The target is the Mth938-like domain-containing protein from a candidate division WOR-3 bacterium.

Target sequence: MRIEKTGFGWIIIDGKRYDSDVIITTEGEIKDRYQDFSGSSHSVNREEAEKLLAGNPEVIIFGTGQSGILSLPQETKDYIRAKGVEFICQPTPIALRTFNQEKRRKSALFHLTC

Starting minibinder sequence: QSYRERKRAFEELLEYLRERGKNDFAKYIENSEGFSLAAIRAALKKEGVDTSDPYVKRLLAIMQ

The two are predicted to dock like this:
């Protein structure tokens, strides 16, 4: 899987355009972030973190938006760390490159606006 | 504002630009890699779009 490029409200993954925030599972499944999520688009709560942890990743990559406005509350950070899992938060254009370079078992959330 | 509302406001902004003959600029805004809301606002001003116009101002506020 390769993330090719991103812009305001879109991301290209393996030649396909996605027009909503995406979650990428450790198995490489691409899911619409909002299918089962009703919280703030600029924050990641514990319930959402649990979805990202489900495949036992070594690292979770958070694309925080084009200008990096999405954040993890301290409670969410503590929860992920308590599972022994690393996380990386970067503006989405930068996180795209980090995801492509990461060789460990990984999951990701990409926020595509802001 | 929900993600869906934010995306819809952006689509309305693009149509607003097209209606005013700014098709190439709308395409530029839509397809630019790494474009944030701040970059969009700056580009609108540089293009000469009145970002103080009540309709434009409302769309930009929803897009936040």
């Amino acid at each position: 899987m390769r993330i090719e490029k991103t812009g305001f409200g879109w991301i290209i993954i393996d030649g396909k355009r996605y027009d909503s925030d995406v979650i990428i599972t450790t198995e490489g499944e691409i899911k619409d972030r909002y299918q089962d999520f009703s919280g703030s688009s600029h924050s990641v709560n514990r319930e959402e973190a649990e979805k990202l942890l489900a495949g036992n990743p070594e690292v979770i990559i958070f694309g925080t938006g084009q200008s990096g406005i999405l954040s993890l509350p301290q409670e969410t950070k503590d929860y992920i760390r308590a599972k022994g899992v690393e996380f990386i938060c970067q503006p989405t254009p930068i996180a795209l490159r980090t995801f492509n370079q990461e060789k460990r078992r990984k999951s990701a959330l990409f926020h595509l606006t802001c | 504002q929900s993600y869906r509302e934010r995306k819809r406001a952006f689509e309305e902004l693009l149509e607003y630009l097209r209606e005013r003959g700014k098709n190439d600029f709308a395409k530029y805004i839509e397809n630019s890699e790494g474009f944030s809301l701040a970059a969009i606002r700056a580009a609108l001003k540089k293009e000469g779009v009145d970002t103080s116009d009540p309709y434009v101002k409302r769309l930009l506020a929803i897009m936040q």

All structures and binding outcomes described here are computed predictions, not measurements.

## Candidate 1: S36T

Predicted engagement of the target wanes with S36T, relative to the starting design. Binder S36 lies in a loop and rests against target Q66 and S67. With threonine there, the binder cannot be placed reliably on the target, so there are no new contacts to inspect. The added methyl group may fit less easily in this setting, but the cause is uncertain. The starting design remains the baseline.

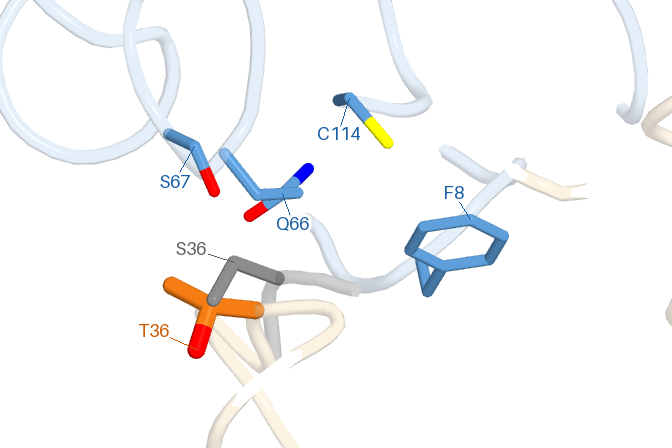
S36T is shown near target F8, Q66, S67 and C114, with the old side chain gray, the new one orange and target residues blue. Throughout, dashed lines are the polar contacts of just the one model drawn; the text follows the consensus of the predictions, so the two can differ.

## Candidate 2: Y3F/S36T

After Y3F/S36T, the binder is predicted to gain affinity over the baseline. In helix 1, binder Y3 hydrogen-bonds to the backbone of target D19 and lies against S20, D21, Y34 and T113. F3 gives up the hydrogen bond but packs against all of these residues, while binder T36 keeps target Q66 and loses S67. Elsewhere, binder R6 gains packing and a hydrogen bond with target H42, and binder K7 comes near the like-charged target R17.

Since S36T alone is unfavorable, the gain appears to come from Y3F, by itself or in concert with T36. The ring at position 3 seems to matter more than its hydroxyl. Both mutations enter the baseline.

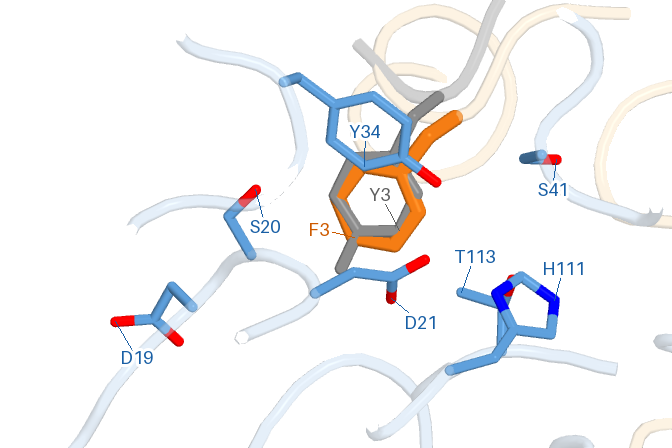
Y3F is shown among target D19, S20, D21, Y34, S41, H111 and T113.

## Candidate 3: F10Y

Judged against the baseline, the F10Y variant's predicted hold on the target is far looser. Binder F10, in helix 1, packs against target F8, and the tyrosine variant has no dependable bound pose. A hydroxyl is costly to bury without a hydrogen-bonding partner, which may be why it suits this nonpolar contact so poorly. F10 stays.

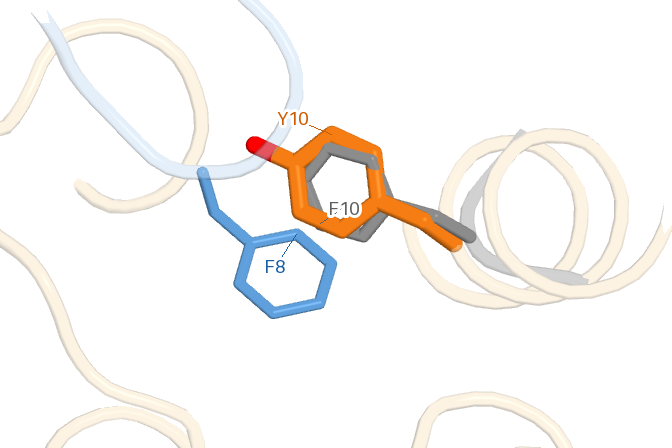
F10Y is shown beside target F8.

## Candidate 4: Q1S/E33N

In comparison to the baseline, the binder carrying Q1S/E33N shows a large loss of predicted affinity. Binder Q1, at the N-terminus, only grazes target S41, while the binder's loop residue E33 lies against target K5. The variant's placement is too uncertain to give contacts. Putting a shorter, neutral side chain beside that lysine could cost both packing and charge attraction, though this candidate alone cannot separate the mutations. The pair is dropped.

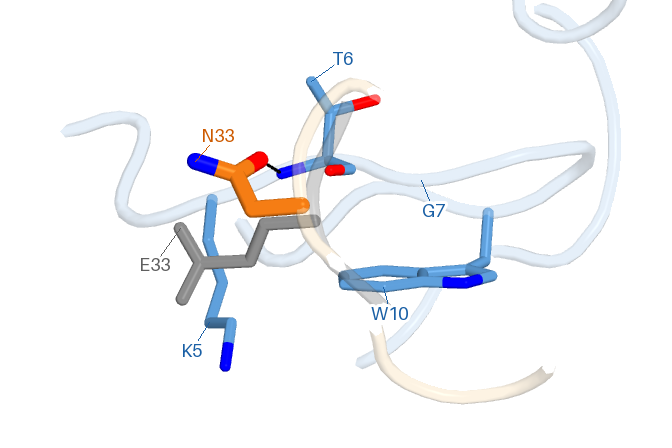
E33N is shown with target K5, T6, G7 and W10.

## Candidate 5: S32L

Modelled engagement of the target weakens with S32L. Binder S32 sits in a loop that brushes target T6, G7, F8 and W10, and no convincing complex emerges with leucine in its place. A bulkier residue may disturb the shape of the loop where it approaches the target's strands. The baseline is unchanged.

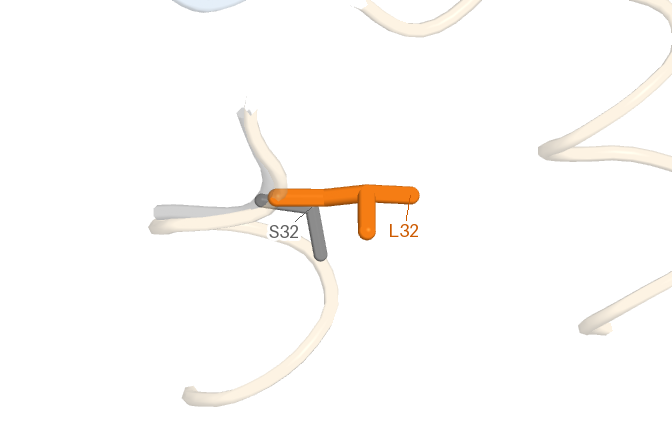
S32L is shown with no target residue close enough to be drawn.

## Candidate 6: I40S

After I40S, the binder is expected to show a large loss in affinity relative to the baseline. Binder I40 projects from helix 3 onto target F8, the same ring that binder F10 contacts. The serine variant cannot be positioned with confidence. A small polar side chain probably leaves a gap in the hydrophobic cluster around that ring, so I40 is retained.

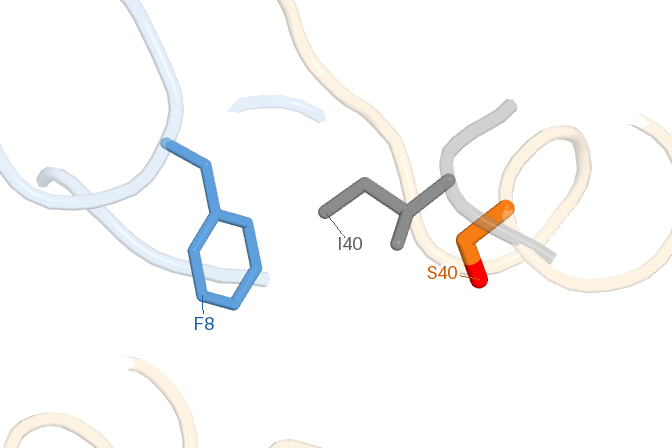
I40S is shown near target F8, with the variant laid onto the earlier design's pose.

## Candidate 7: F3E/R6H

Set against the baseline, the F3E/R6H variant's computed hold on the target is much looser. In helix 1, binder F3 covers target D19, S20, D21, Y34 and T113, and binder R6 hydrogen-bonds to target S41 and H42. The variant yields no trustworthy pose.

Glutamate removes the ring and would bring a negative charge near the target's aspartates, while histidine lacks the reach of arginine. Either change could account for the loss, and neither is kept.

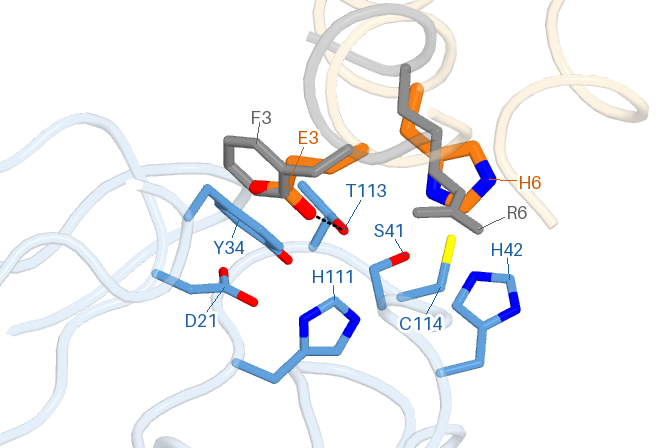
F3E/R6H is shown with target D21, Y34, S41, H42, H111, T113 and C114.

## Candidate 8: S32G

Compared with the baseline, the binder carrying S32G shows a gain in predicted affinity. Like the serine before it, binder G32 makes only glancing contact with target T6, G7, F8 and W10, so the contacts do not explain the gain. Glycine is small and allows backbone angles that other residues disfavor. A loop that benefits from this freedom would also fit the loss seen with leucine. S32G joins the baseline.

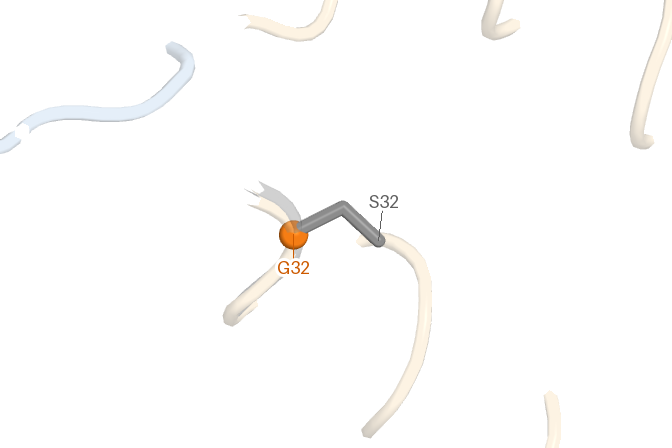
S32G is shown with no target residue within drawing distance.

## Candidate 9: F35M

Predicted engagement of the target intensifies with F35M. The binder's loop residue F35 lightly touches target F8 and Q66, and M35 does the same while also skimming G7. In helix 1, binder K7 gains packing against target D19. A flexible side chain might let the binder settle differently, but the local contacts change too little to establish a reason. F35M is carried forward.

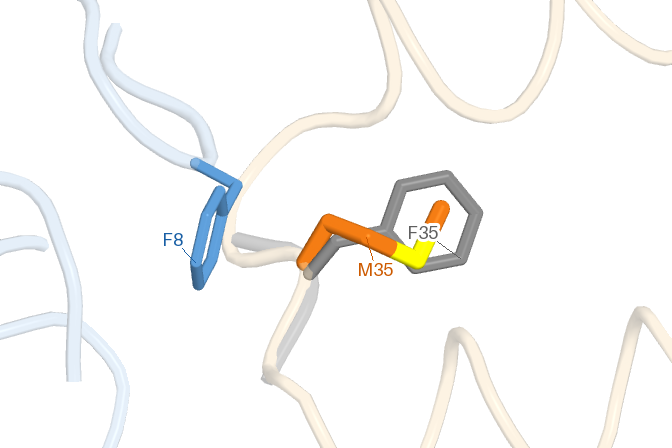
F35M is shown next to target F8.

## Candidate 10: R4K/F10M

After R4K/F10M, the binder is predicted to lose affinity relative to the baseline. Binder position 4, in helix 1, has no persistent target contact as arginine or lysine. At position 10, the packing of phenylalanine against target F8 dwindles to a faint touch with methionine. Binder R6 gains packing with target T113, while binder L37 loses it with target C114.

The reduced contact with target F8 is a plausible cause, although an effect of R4K cannot be excluded. Neither mutation is adopted.

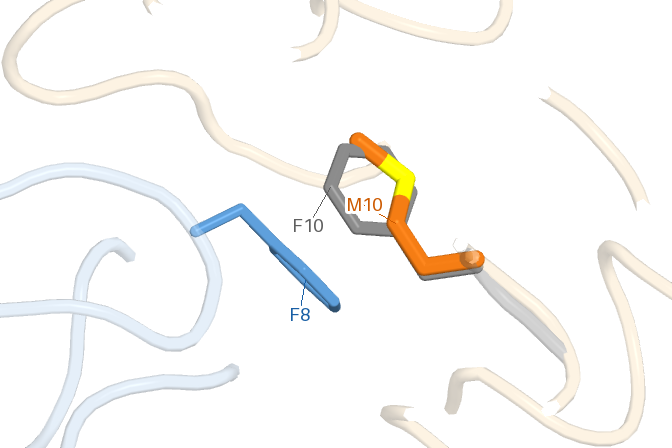
F10M is shown alongside target F8.

## Candidate 11: Q1S

Judged against the baseline, the Q1S variant's modelled hold on the target is firmer. Neither glutamine nor serine at the binder's N-terminus makes a lasting target contact here. Binder F3 stops packing against target D19, and binder L37 against target C114, so the contacts offer no explanation for the gain.

Q1S becomes part of the baseline. Its result points to E33N as the likelier source of the loss in candidate 4, though the surrounding sequence has changed since then.

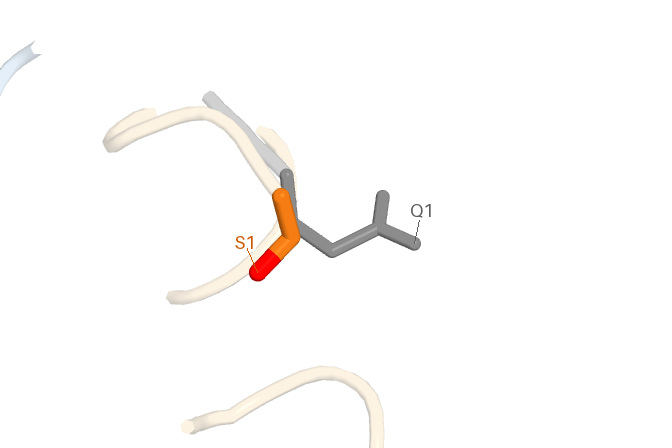
Q1S is shown with no target residue near enough to appear.

## Candidate 12: D24S

In comparison to the baseline, the binder carrying D24S shows essentially no change in predicted affinity. Binder position 24 is in helix 2 and has no consistent contact with the target before or after, which probably explains why its charge matters little. The baseline keeps D24.

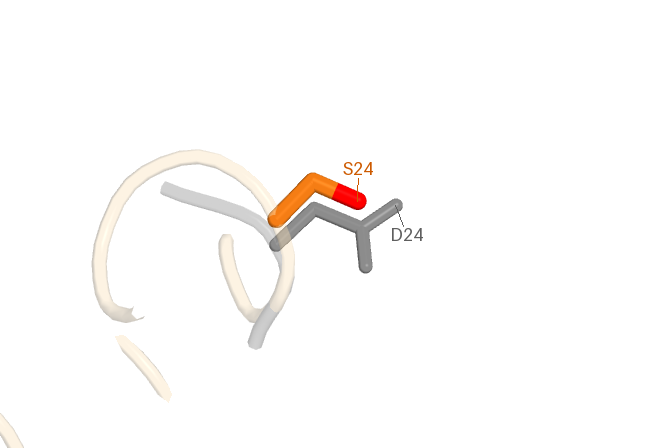
D24S is shown without target residues, as none is close enough.

## Candidate 13: R6Q/L37P

Computed engagement of the target strengthens with R6Q/L37P. In the baseline, binder R6 hydrogen-bonds to target S41, H42 and T113 and leans on H42. The shorter, neutral Q6 confines itself to T113, with both a hydrogen bond and packing, and the backbone of binder F3 picks up a hydrogen bond to target S41.

At the start of helix 3, binder L37 only brushes target S67, whereas P37 packs against target F8. Proline is often well accommodated at the beginning of a helix, and here it may add to the nonpolar enclosure of that ring. The mutations are not tested separately, so the gain belongs to the pair, and both enter the baseline.

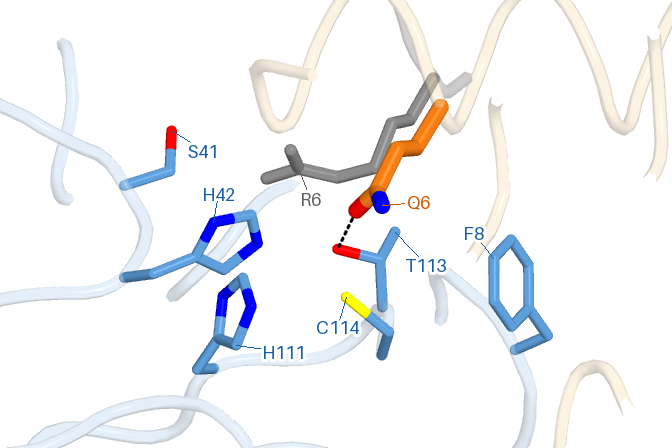
R6Q is shown with target F8, S41, H42, H111, T113 and C114.

## Candidate 14: F10K

After F10K, the binder's expected affinity falls far below that of the baseline. Where binder F10 packs against target F8, K10 hydrogen-bonds to that residue's backbone and brings its positive charge near target R17. Binder I40 also loses its packing with target F8.

Other contacts rearrange. Binder Q6 packs against target F8, binder G34 forms a backbone hydrogen bond with it, and binder K7 leaves target R17 and bonds to the backbone of D19. These additions apparently cannot repay the lost hydrophobic packing and the new charge repulsion. F10 stays.

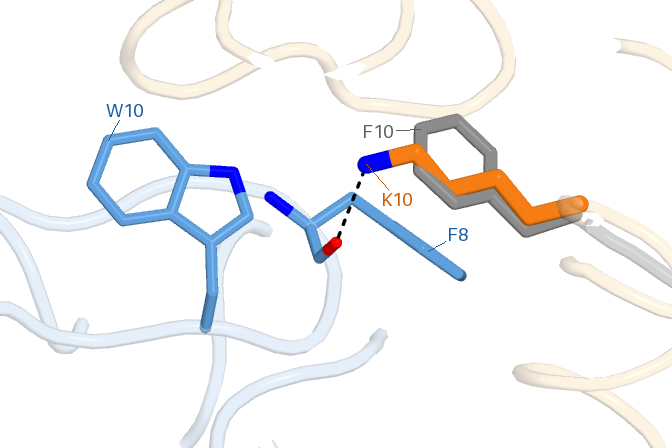
F10K is shown near target F8 and W10.

## Candidate 15: K27D

Set against the baseline, the K27D variant's predicted hold on the target is neither appreciably firmer nor looser. Binder position 27, in helix 2, makes no stable target contact with either charge, which probably accounts for the tolerance. Binder I40 no longer packs against target F8 in this model, so the loss of that contact does not always bring a poorer outcome. K27D is not adopted.

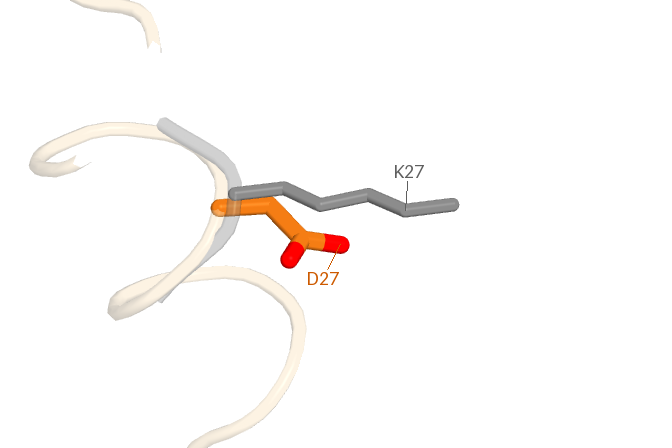
K27D is shown with no target residue close enough to include.

## Candidate 16: S2F

Compared with the baseline, the binder carrying S2F shows a loss of modelled affinity. Binder S2, in the N-terminal loop, grazes target S41, while F2 lies against target H42. The added packing does not explain the loss, but it shows that a new contact need not improve a design. S2 is retained.

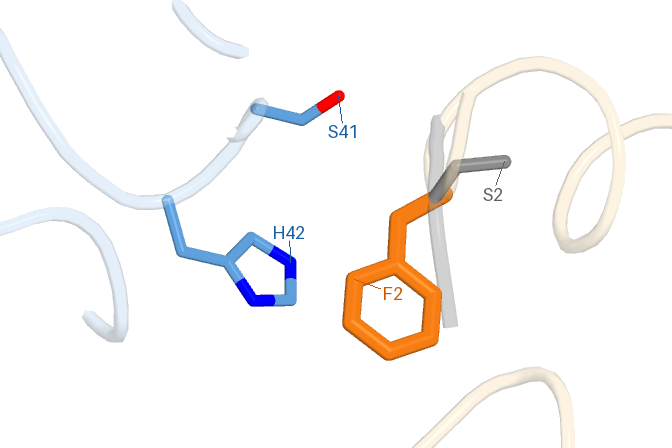
S2F is shown beside target S41 and H42.

## Candidate 17: F3V

Predicted engagement of the target wanes sharply with F3V. Binder F3 nestles against target S20, D21, Y34 and T113, with its backbone bonded to S41. With valine, no reliable bound arrangement is found. Valine is short and less favorable in a helix, so hydrophobicity alone seems insufficient at a site that accommodates the broad rings of phenylalanine and tyrosine. The baseline keeps F3.

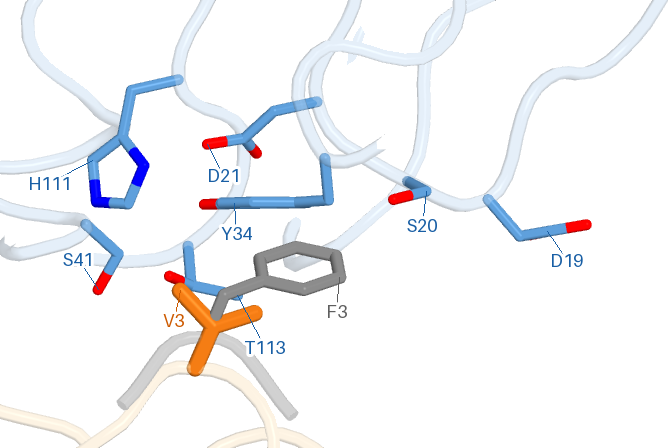
F3V is shown among target D19, S20, D21, Y34, S41, H111 and T113.

## Candidate 18: M35F

After M35F, the binder is expected to have about the same affinity as the baseline. Both side chains make only marginal contact with target F8 and Q66 from the binder's loop. This mutation reverses candidate 9, which suggests that the advantage of methionine depends on the rest of the sequence, now carrying Q1S and R6Q/L37P. M35 stays.

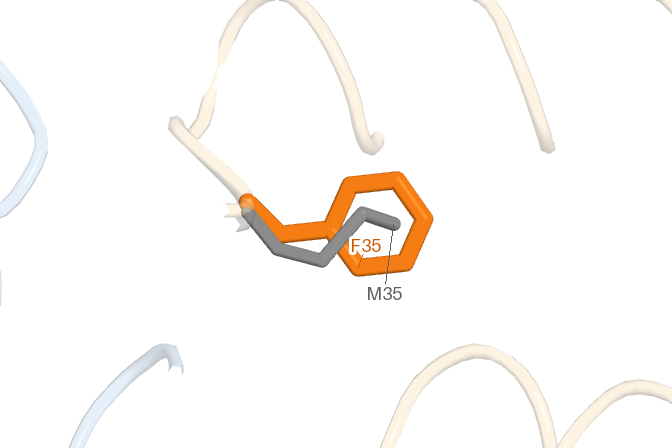
M35F is shown with no target residue in drawing range.

## Candidate 19: G34Q/I40L

Judged against the baseline, the G34Q/I40L variant's computed hold on the target is far looser. In the binder's loop, Q34 preserves the backbone-to-backbone hydrogen bond that G34 makes with target T6 and adds packing against P93. In helix 3, L40 loses the contact that I40 has with target F8, and binder P37 also comes away from that ring. Binder K7 stops packing against target G9, while binder Q6 gains contact with target F8 and a hydrogen bond to the backbone of C114.

Replacing glycine may constrain the loop, or the different branching of leucine may unsettle the hydrophobic cluster. The effects cannot be separated, and neither mutation is kept.

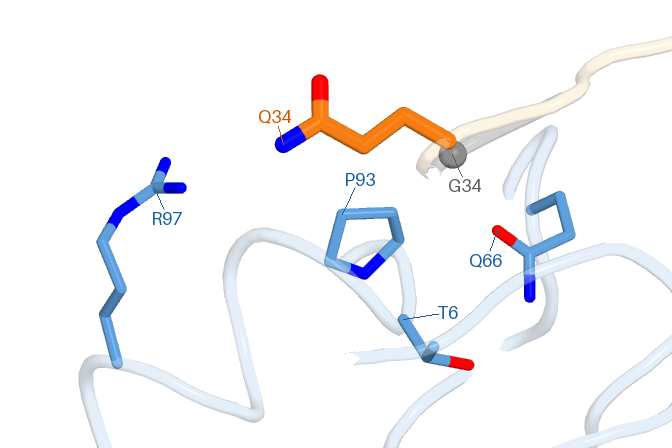
G34Q is shown with target T6, Q66, P93 and R97.

## The resulting design

The best design is candidate 13, which carries Q1S/Y3F/R6Q/S32G/F35M/S36T/L37P. It is predicted to bind far better than the starting design, and its interface is modelled with confidence.

Final sequence: SSFREQKRAFEELLEYLRERGKNDFAKYIENGEGMTPAAIRAALKKEGVDTSDPYVKRLLAIMQ

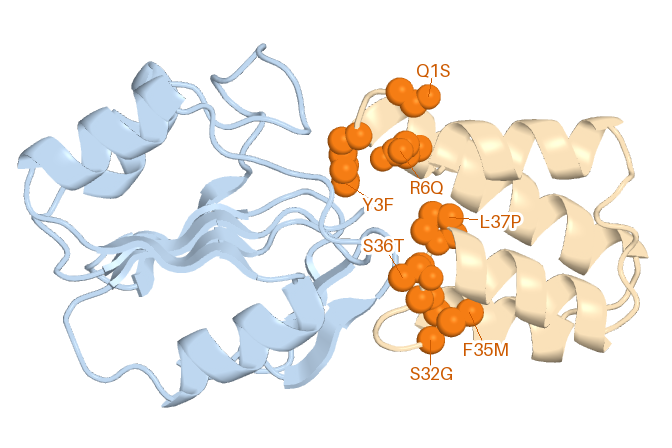
The whole final complex is shown with the target pale blue, the binder pale orange and the side chains that differ from the start as orange spheres.

## What the predictions favor

The predictions favor a nonpolar enclosure for target F8, built from binder F10, P37, I40 and M63. Position 10 does best with phenylalanine, since tyrosine and lysine cause large predicted losses and methionine falls short when paired with R4K. Position 40 does best with isoleucine: serine is strongly disfavored, as is leucine together with G34Q. P37 is supported only alongside R6Q, and M63 is never varied.

They also favor an aromatic ring at binder position 3, against target S20, D21, Y34 and T113. Phenylalanine is preferred to tyrosine in the presence of T36, while valine and the F3E/R6H pair should be avoided. Nearby, binder Q6 supplies a neutral hydrogen-bonding side chain for target T113. Binder K7, also untested, forms a salt bridge with target D19 and a hydrogen bond to the backbone of G9, although it lies near the like charge of R17.

Along the target's strands, backbone hydrogen bonds link binder E30 to target W10 and binder G34 to target T6. The predictions favor glycine over serine or bulky leucine at binder position 32, and probably glutamate at 33 beside target K5. Binder position 35 accepts methionine or phenylalanine in the final setting, and T36 rests against target Q66 without evidence of a benefit of its own. At the binder's N-terminus, serine is favored over glutamine at position 1 and over phenylalanine at position 2, while the mutations tried at 24 and 27 make little difference. The clearest changes to avoid are adding polarity at binder positions 10 and 40 and removing the ring at position 3.